# Mutating a nanobody against a Minwuia DUF167 protein

The target is a DUF167 domain-containing protein from unclassified Minwuia.

Target sequence, possibly one domain of the protein: MLLHLHVSPGASRSRVEDWRTDPDGTQRLRVRVAAPPEKGKANRAVIRLLADVLNVAPRDIEVVRGEISRAKTVQIAGAEAELRRLLPPQPPSGAQ

Starting nanobody, numbered sequentially like the target: QVQLVESGGGLVQPGRSLRLSCAASGYDISKDSNAWYRQAPGKQRELVASILPLEMEVYADSVKGRFTISRDNGKNTVYLQMNSLKPEDTAVYYCNVGNEEYWGQGTQVTVSS

A model of the two together, with the target as the first chain:
């Protein structure tokens, strides 16, 4: 499963927040992490947070895009339908 | 067979509180994220709040600090406590489980002076 994120470092507590839609239509799950913005520390905190939320091993999660950006994409091993049941519901992508 | 029954809606004055309930049967709500949505006339259905299996609570910015989602796993019931209600909170409120798979019929909330 690919999951697009908006990451806010330096929070008091790591947590998942709501979905946001970027101007280009990309839906991103907002996350806050209790880690400094230093390279690698925020990414490890994101992986640990998502591993707990999704009930998977940290090794099952890889940052595949935006390693040094707040706008990140992670690849998560597992059945997508089961993983999505553990996240906040994603808004519909289109108005039809 | 899965059934979701919402209750607790009504007509209230601005600044008042309501508590919505969603009683589930035929589905264990503790396994998945649960959510409250709302839909105002002429608008798209929007997420209001969600509660994850780890008890992490997620809120839309428009309701943060005013609304609280909770659940009682022993009663298989999800709640939405709505405080400091505003006219813009007027909508039909829907319970959702199973990541949009199962929906209640909705309960009307009207906030009007």
């Amino acid at each position: 499963m690919l999951l697009h994120l908006h990451v806010s470092p330096g929070a008091s507590r790591s947590r998942v927040e709501d979905w946001r839609t970027d101007p280009d239509g990309t839906q991103r799950l907002r996350v806050r992490v209790a880690a400094p913005p230093e390279k690698g520390k925020a990414n490890r905190a994101v992986i640990r947070l998502l591993a707990d939320v999704l009930n998977v091993a940290p090794r099952d999660i890889e940052v595949v895009r935006g390693e040094i950006s707040r706008a990140k994409t992670v690849q998560i091993a597992g059945a997508e339908a089961e993983l999505r049941r553990l996240l906040p519901p994603q808004p519909p992508s289109g108005a039809q | 067979q899965v059934q979701l029954v919402e209750s607790g809606g009504g007509l209230v004055q601005p600044g008042r509180s309501l508590r919505l309930s969603c009683a589930a049967s035929g589905y264990d709500i503790s396994k998945d994220s649960n959510a409250w949505y709302r839909q105002a006339p002429g608008k798209q259905r929007e997420l209001v709040a969600s509660i994850l299996p780890l008890e992490m609570e997620v809120y839309a910015d428009s309701v943060k600090g005013r609304f609280t989602i909770s659940r009682d796993n022993g009663k298989n019931t999800v709640y939405l406590q709505m405080n400091s209600l505003k006219p813009e909170d007027t909508a039909v409120y829907y319970c959702n489980v199973g990541n949009e798979e199962y929906w209640g019929q909705g309960t009307q909330v009207t906030v009007s002076s």

Every structure here, and every gain, loss or tie, is a computational estimate rather than a measurement.

## 1. Leu52Ile

The calculation favors Leu52Ile, which becomes the incumbent. In the binder's CDR2, leucine rests against target Leu87 and Pro88; isoleucine keeps both and also reaches Val16. Some binder contacts disappear elsewhere, including Asp61's salt bridge to target Arg30. Isoleucine branches closer to the backbone, a shape that may suit this nonpolar patch.

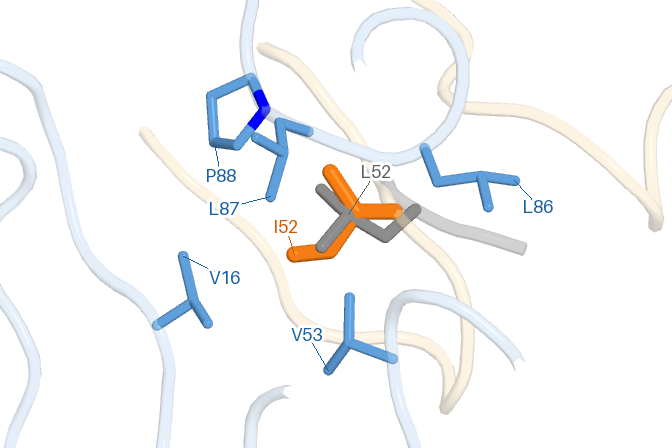
Leu52Ile, with the old side chain gray, the new one orange, and target residues, including Val16, Leu87 and Pro88, blue. Throughout, dashed lines are the polar contacts of just the one model drawn; the text follows the consensus of the predictions, so the two can differ.

## 2. Leu54Gly

Leu54Gly is strongly disfavored by the calculation. This CDR2 leucine lies against Asp52 in a target helix, whereas glycine makes no lasting contact. Removing the side chain probably uncovers that surface and loosens the loop.

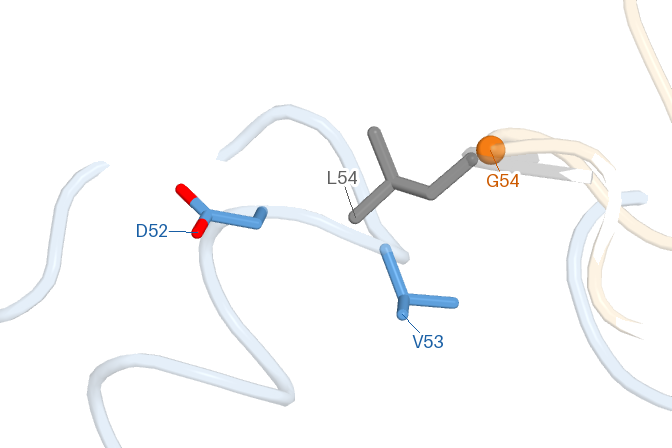
Leu54Gly beside target Asp52 and Val53.

## 3. Val58Pro

By the model, Val58Pro is much less likely to bind. Proline at this CDR2 position touches the same target residues as valine: Glu17, Asp18 and Pro88. Those contacts do not explain the drop, but proline's restricted backbone and missing amide hydrogen may fit poorly beside the target strand.

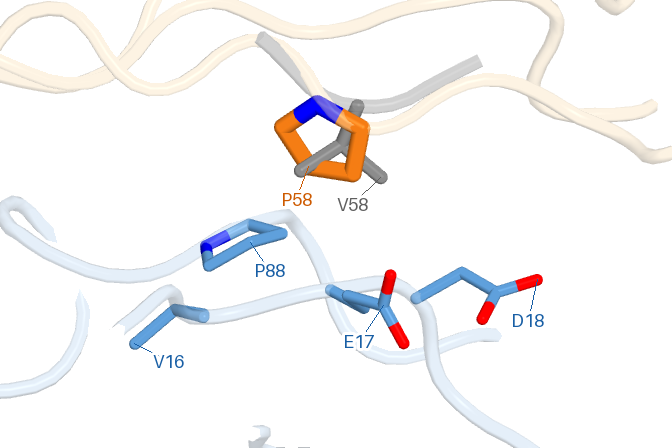
Val58Pro near target Glu17, Asp18 and Pro88.

## 4. Ile52Thr/Gly98Ala

The calculation heavily disfavors Ile52Thr/Gly98Ala. In the incumbent, Ile52 meets target Val16, Leu87 and Pro88, while the backbone of CDR3 Gly98 hydrogen-bonds to target Arg85. The candidate has no reliably modelled binding arrangement, and this pair alone cannot show which mutation is responsible.

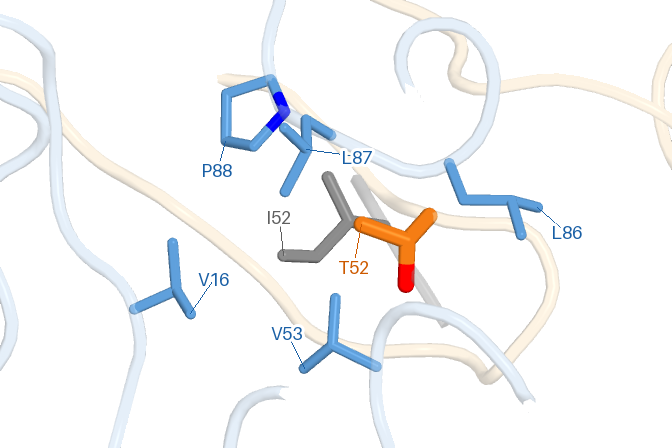
Ile52Thr with target Val16, Leu87 and Pro88.

## 5. Leu54Lys/Tyr59Thr

Leu54Lys/Tyr59Thr comes out about level in the calculation, so the incumbent stays. Lys54 lies along target Asp52 and Val53 and forms a salt bridge with the aspartate. Nearby in CDR2, Thr59 gives up tyrosine's faint contact with target Asp18, and framework Tyr37 and Leu47 leave target Pro89. Gains and losses may cancel.

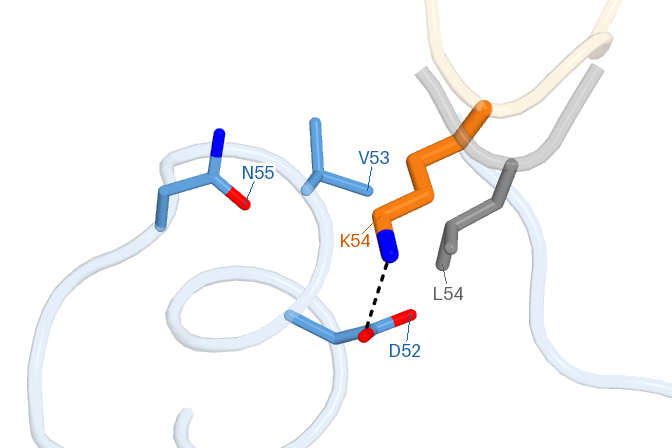
Leu54Lys near target Asp52, Val53 and Asn55.

## 6. Leu54Ile/Glu57Arg

By the model, Leu54Ile/Glu57Arg is about as likely to bind as the incumbent, and it is not kept. Position 54 shifts its contact from target Asp52 to Val53, while CDR2 position 57 loses its backbone hydrogen bond to target Arg15. That bond appears dispensable in this combination.

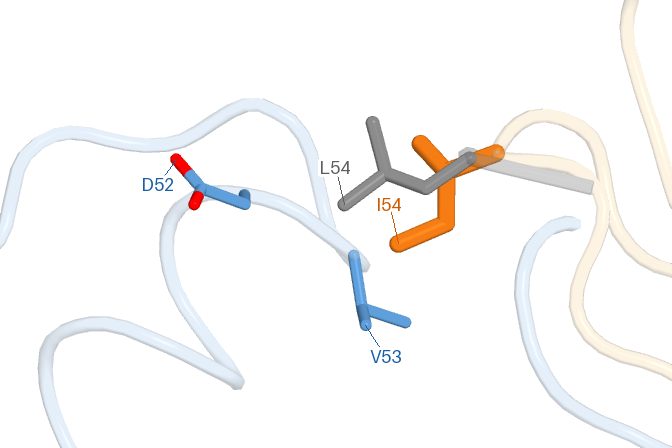
Leu54Ile beside target Asp52 and Val53.

## 7. Asp32Val

Asp32Val is favored by the calculation and joins Ile52 in the incumbent. The CDR1 aspartate both touches target Arg85 and forms a salt bridge with it; valine keeps only the packing. Binder Glu101 also loses its bridge to Arg85, while Asn99 moves to hydrogen-bond with the target's Leu87 backbone and touch Pro89.

Arginine has a hydrocarbon stem as well as a charged tip. Valine may cover that stem without the cost of stripping water from a carboxylate.

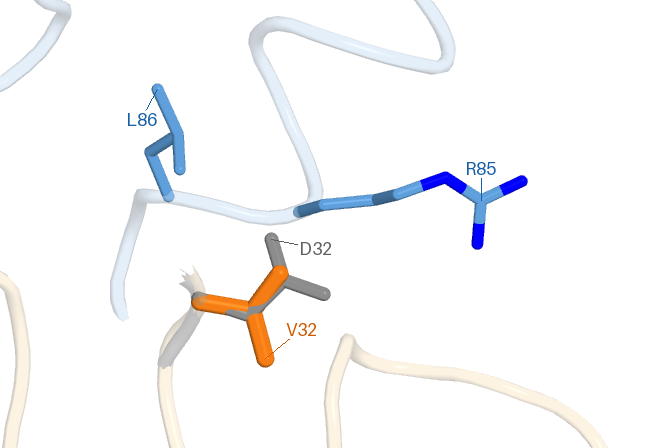
Asp32Val next to target Arg85 and Leu86.

## 8. Leu54Phe

The model rates Leu54Phe less likely to bind. Phenylalanine adds target Val53 to leucine's contact with Asp52, but binder Pro53 loses its own contact with that valine. The rigid ring may displace its neighbor rather than fill empty space.

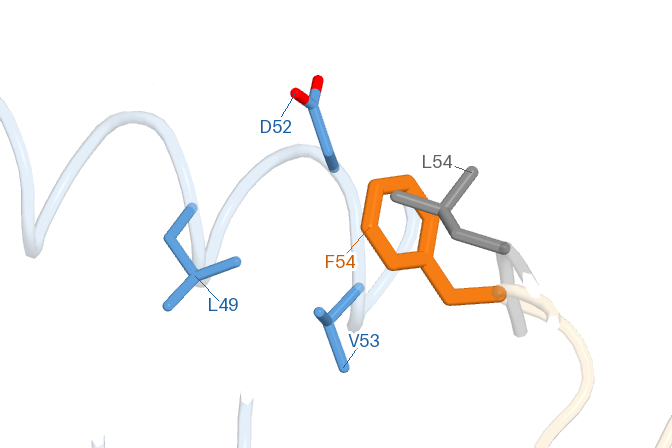
Leu54Phe among target Leu49, Asp52 and Val53.

## 9. Pro53Val/Glu100Gly

Pro53Val/Glu100Gly is disfavored by the calculation. The binder's CDR2 proline touches target Val53 and Leu86, and its replacement keeps only the first. In CDR3, glycine removes Glu100's salt bridge to target Arg85. Either loss could matter, as could the added flexibility in both loops.

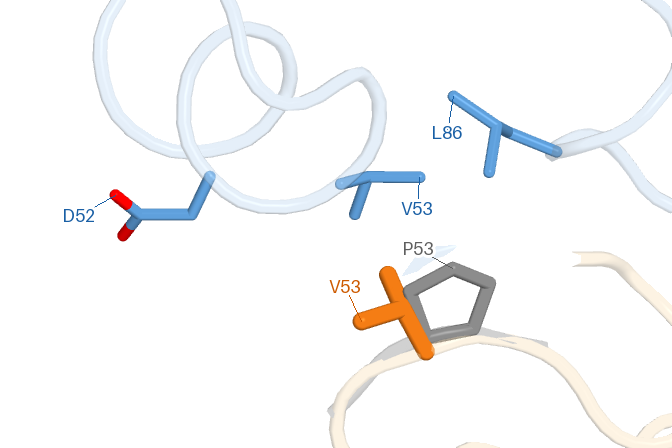
Binder Pro53Val near target Asp52, Val53 and Leu86.

## 10. Ile52Thr

On its own, Ile52Thr makes little difference to the calculation, and isoleucine stays. Threonine keeps target Pro88 but loses Val16 and Leu87. It shares isoleucine's branching near the backbone, so shape may count for more than those contacts. This tolerance also points to Gly98Ala, alone or in combination, as the trouble in candidate 4, although the incumbent has since changed.

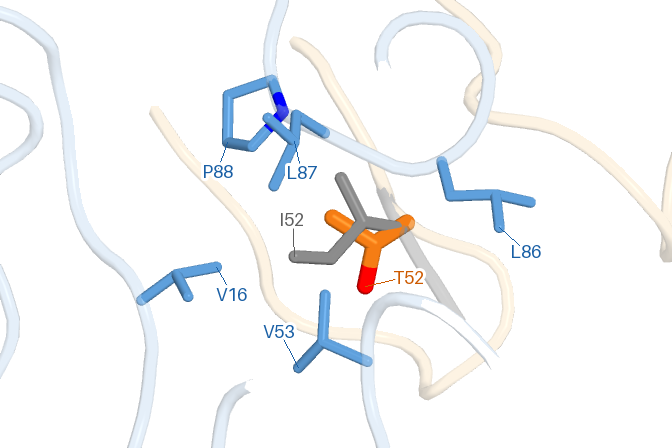
Ile52Thr near target Val16, Leu87 and Pro88.

## 11. Ile52Leu/Gly98Asn

With Ile52Leu/Gly98Asn, binding becomes far less likely by the model. Leucine loses target Val16, while Asn98 packs and hydrogen-bonds against target Arg85, which glycine now only grazes. Returning to leucine probably costs something. Still, both candidates that replace Gly98 fare very poorly, suggesting that CDR3 needs glycine's small size or backbone freedom.

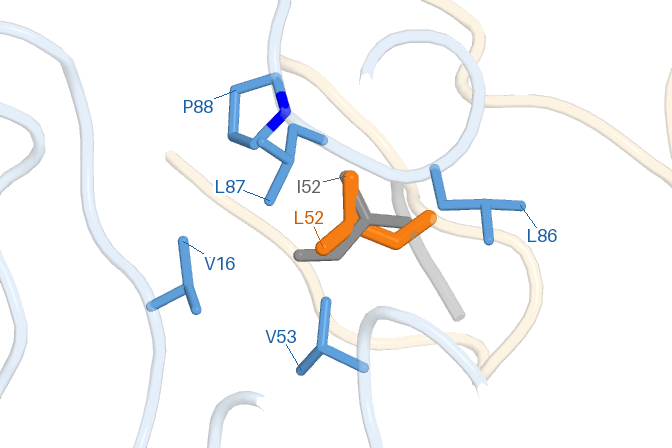
Ile52Leu with target Val16, Leu87 and Pro88.

## 12. Ser33Val/Leu54Met

The calculation favors Ser33Val/Leu54Met, and both mutations enter the incumbent. CDR1 Val33 preserves the backbone-to-backbone hydrogen bond with target Arg85. It trades serine's hydrogen bonds to the target's Arg85 and Leu87 backbone for packing against Arg85, Leu87 and Pro89. Flexible Met54 keeps target Asp52 and adds Val53. Better nonpolar coverage is a plausible cause, but neither mutation can be credited alone.

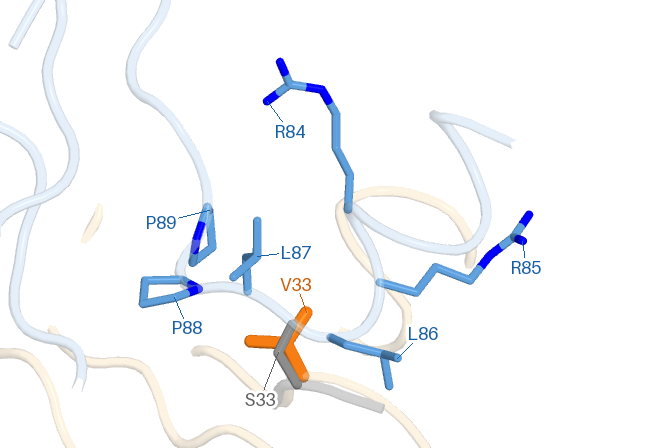
Ser33Val beside target Arg85, Leu87 and Pro89.

## 13. Lys31Tyr/Glu101Tyr

Lys31Tyr/Glu101Tyr is less likely to bind, by the model. CDR1 position 31 only brushes target Leu86 with either side chain. In CDR3, Tyr101 gives up the salt bridge to target Arg85 that glutamate makes in the current incumbent. Neither ring gains real packing, though the contacts do not establish which mutation hurts.

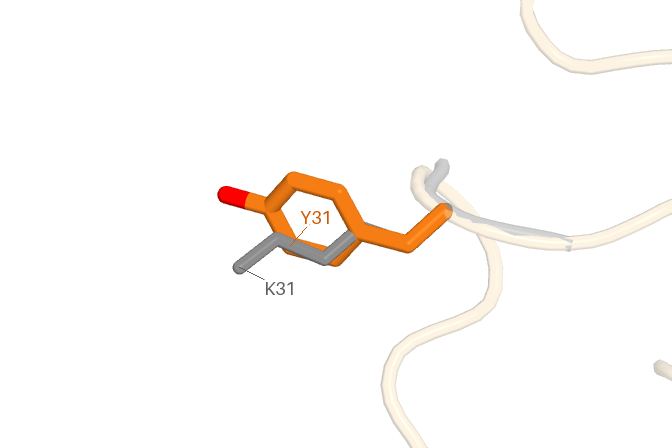
Lys31Tyr, with no target residue close enough to draw.

## 14. Ser50Asp/Ile52Asn

Ser50Asp/Ile52Asn is sharply disfavored, and the calculation cannot place the binder with confidence. In the incumbent, CDR2 Ser50 touches target Pro89, and Ile52 covers Leu86, Leu87 and Pro88. These nonpolar side chains offer no partner for a charge or an amide, so burying both new groups is probably costly.

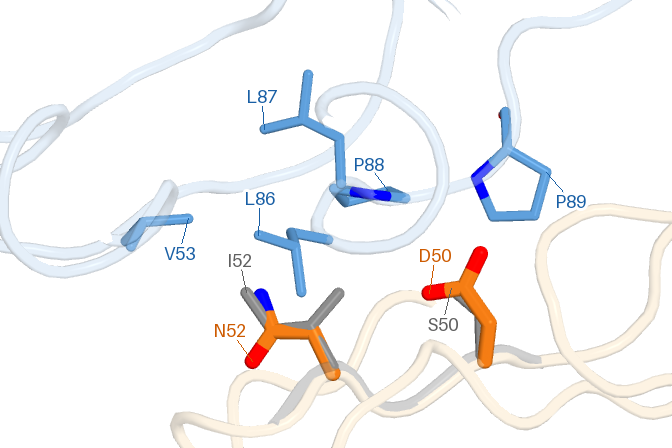
Ser50Asp/Ile52Asn laid onto the incumbent's pose, near target Leu86, Leu87, Pro88 and Pro89.

## 15. Glu57Thr/Glu101Asp

The calculation is essentially neutral on Glu57Thr/Glu101Asp, leaving the incumbent in place. Thr57 retains the hydrogen bond to target Arg15, which uses the binder's backbone. The shorter Asp101 no longer reaches target Arg85. That salt bridge therefore seems optional, and its loss alone is unlikely to explain candidate 13.

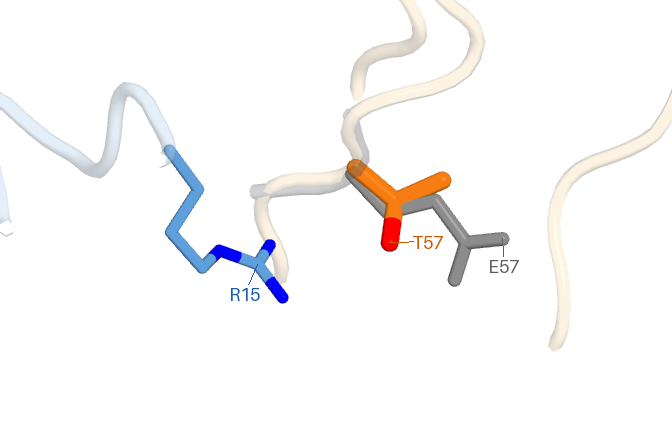
Glu57Thr beside target Arg15.

## 16. Met56Ile/Val58Arg

By the model, Met56Ile/Val58Arg is far less likely to bind. CDR2 Met56 spans target Arg15, Val16 and Val53, but isoleucine touches only Val16. Arg58 keeps target Asp18, loses Glu17 and Pro88, and brings its positive charge near Arg20. Binder Glu57 also loses its backbone bond to Arg15. Reduced packing and repulsion may both contribute.

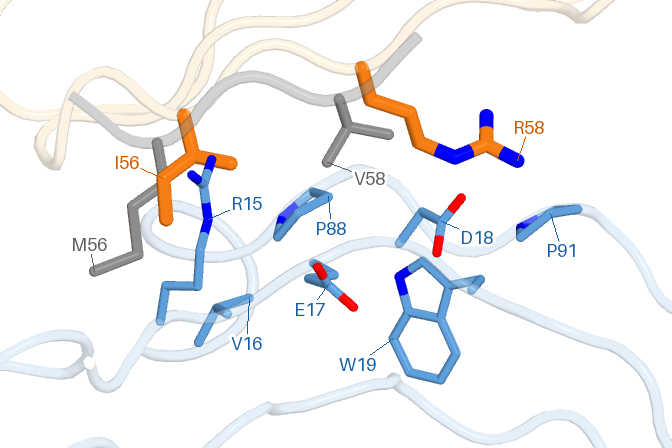
Met56Ile/Val58Arg near target Arg15, Val16, Glu17, Asp18 and Pro88.

## 17. Val33His

Val33His is disfavored by the calculation. Histidine keeps the backbone bond to target Arg85 and the packing against Arg85 and Pro89. At target Leu87, however, it replaces packing with a hydrogen bond to the backbone, as serine once made. A compact nonpolar side chain appears to suit this site better than a polar ring.

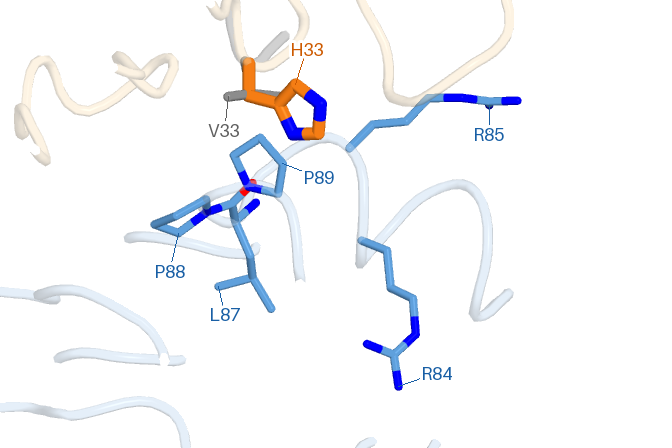
Val33His with target Arg85, Leu87 and Pro89.

## What the predictions favor

The best design is candidate 12, carrying Asp32Val/Ser33Val/Leu52Ile/Leu54Met. The model rates it far more likely to bind than the starting nanobody and is confident in its interface.

Final sequence: QVQLVESGGGLVQPGRSLRLSCAASGYDISKVVNAWYRQAPGKQRELVASIIPMEMEVYADSVKGRFTISRDNGKNTVYLQMNSLKPEDTAVYYCNVGNEEYWGQGTQVTVSS

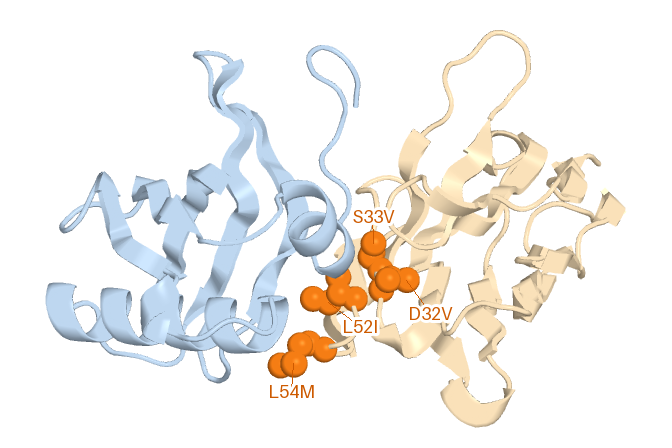
The final complex, with the target pale blue, the binder pale orange and the side chains that differ from the start as orange spheres.

The predictions favor compact, mostly nonpolar packing along the target's stretch from Arg85 to Pro89. Valine suits binder positions 32 and 33, with the backbone of 33 hydrogen-bonded to target Arg85. Position 52 does well with a side chain branched near the backbone: isoleucine is favored over leucine, and threonine is tolerated.

Against target Asp52 and Val53, binder position 54 needs a side chain, preferably a nonaromatic one such as methionine. Binder Met56 and Val58 cover the target strand from Arg15 to Asp18 and are best retained, along with Pro53 and Gly98, although the evidence for all but Val58 comes only from paired mutations.

The calculations argue against glycine or phenylalanine at binder position 54, proline at 58, histidine at 33, and aspartate at 50 together with asparagine at 52. Arginine at 58, close to target Arg20, is also suspect. Salt bridges are an unreliable guide here: the predictions reward well-fitted packing more consistently than charge pairing.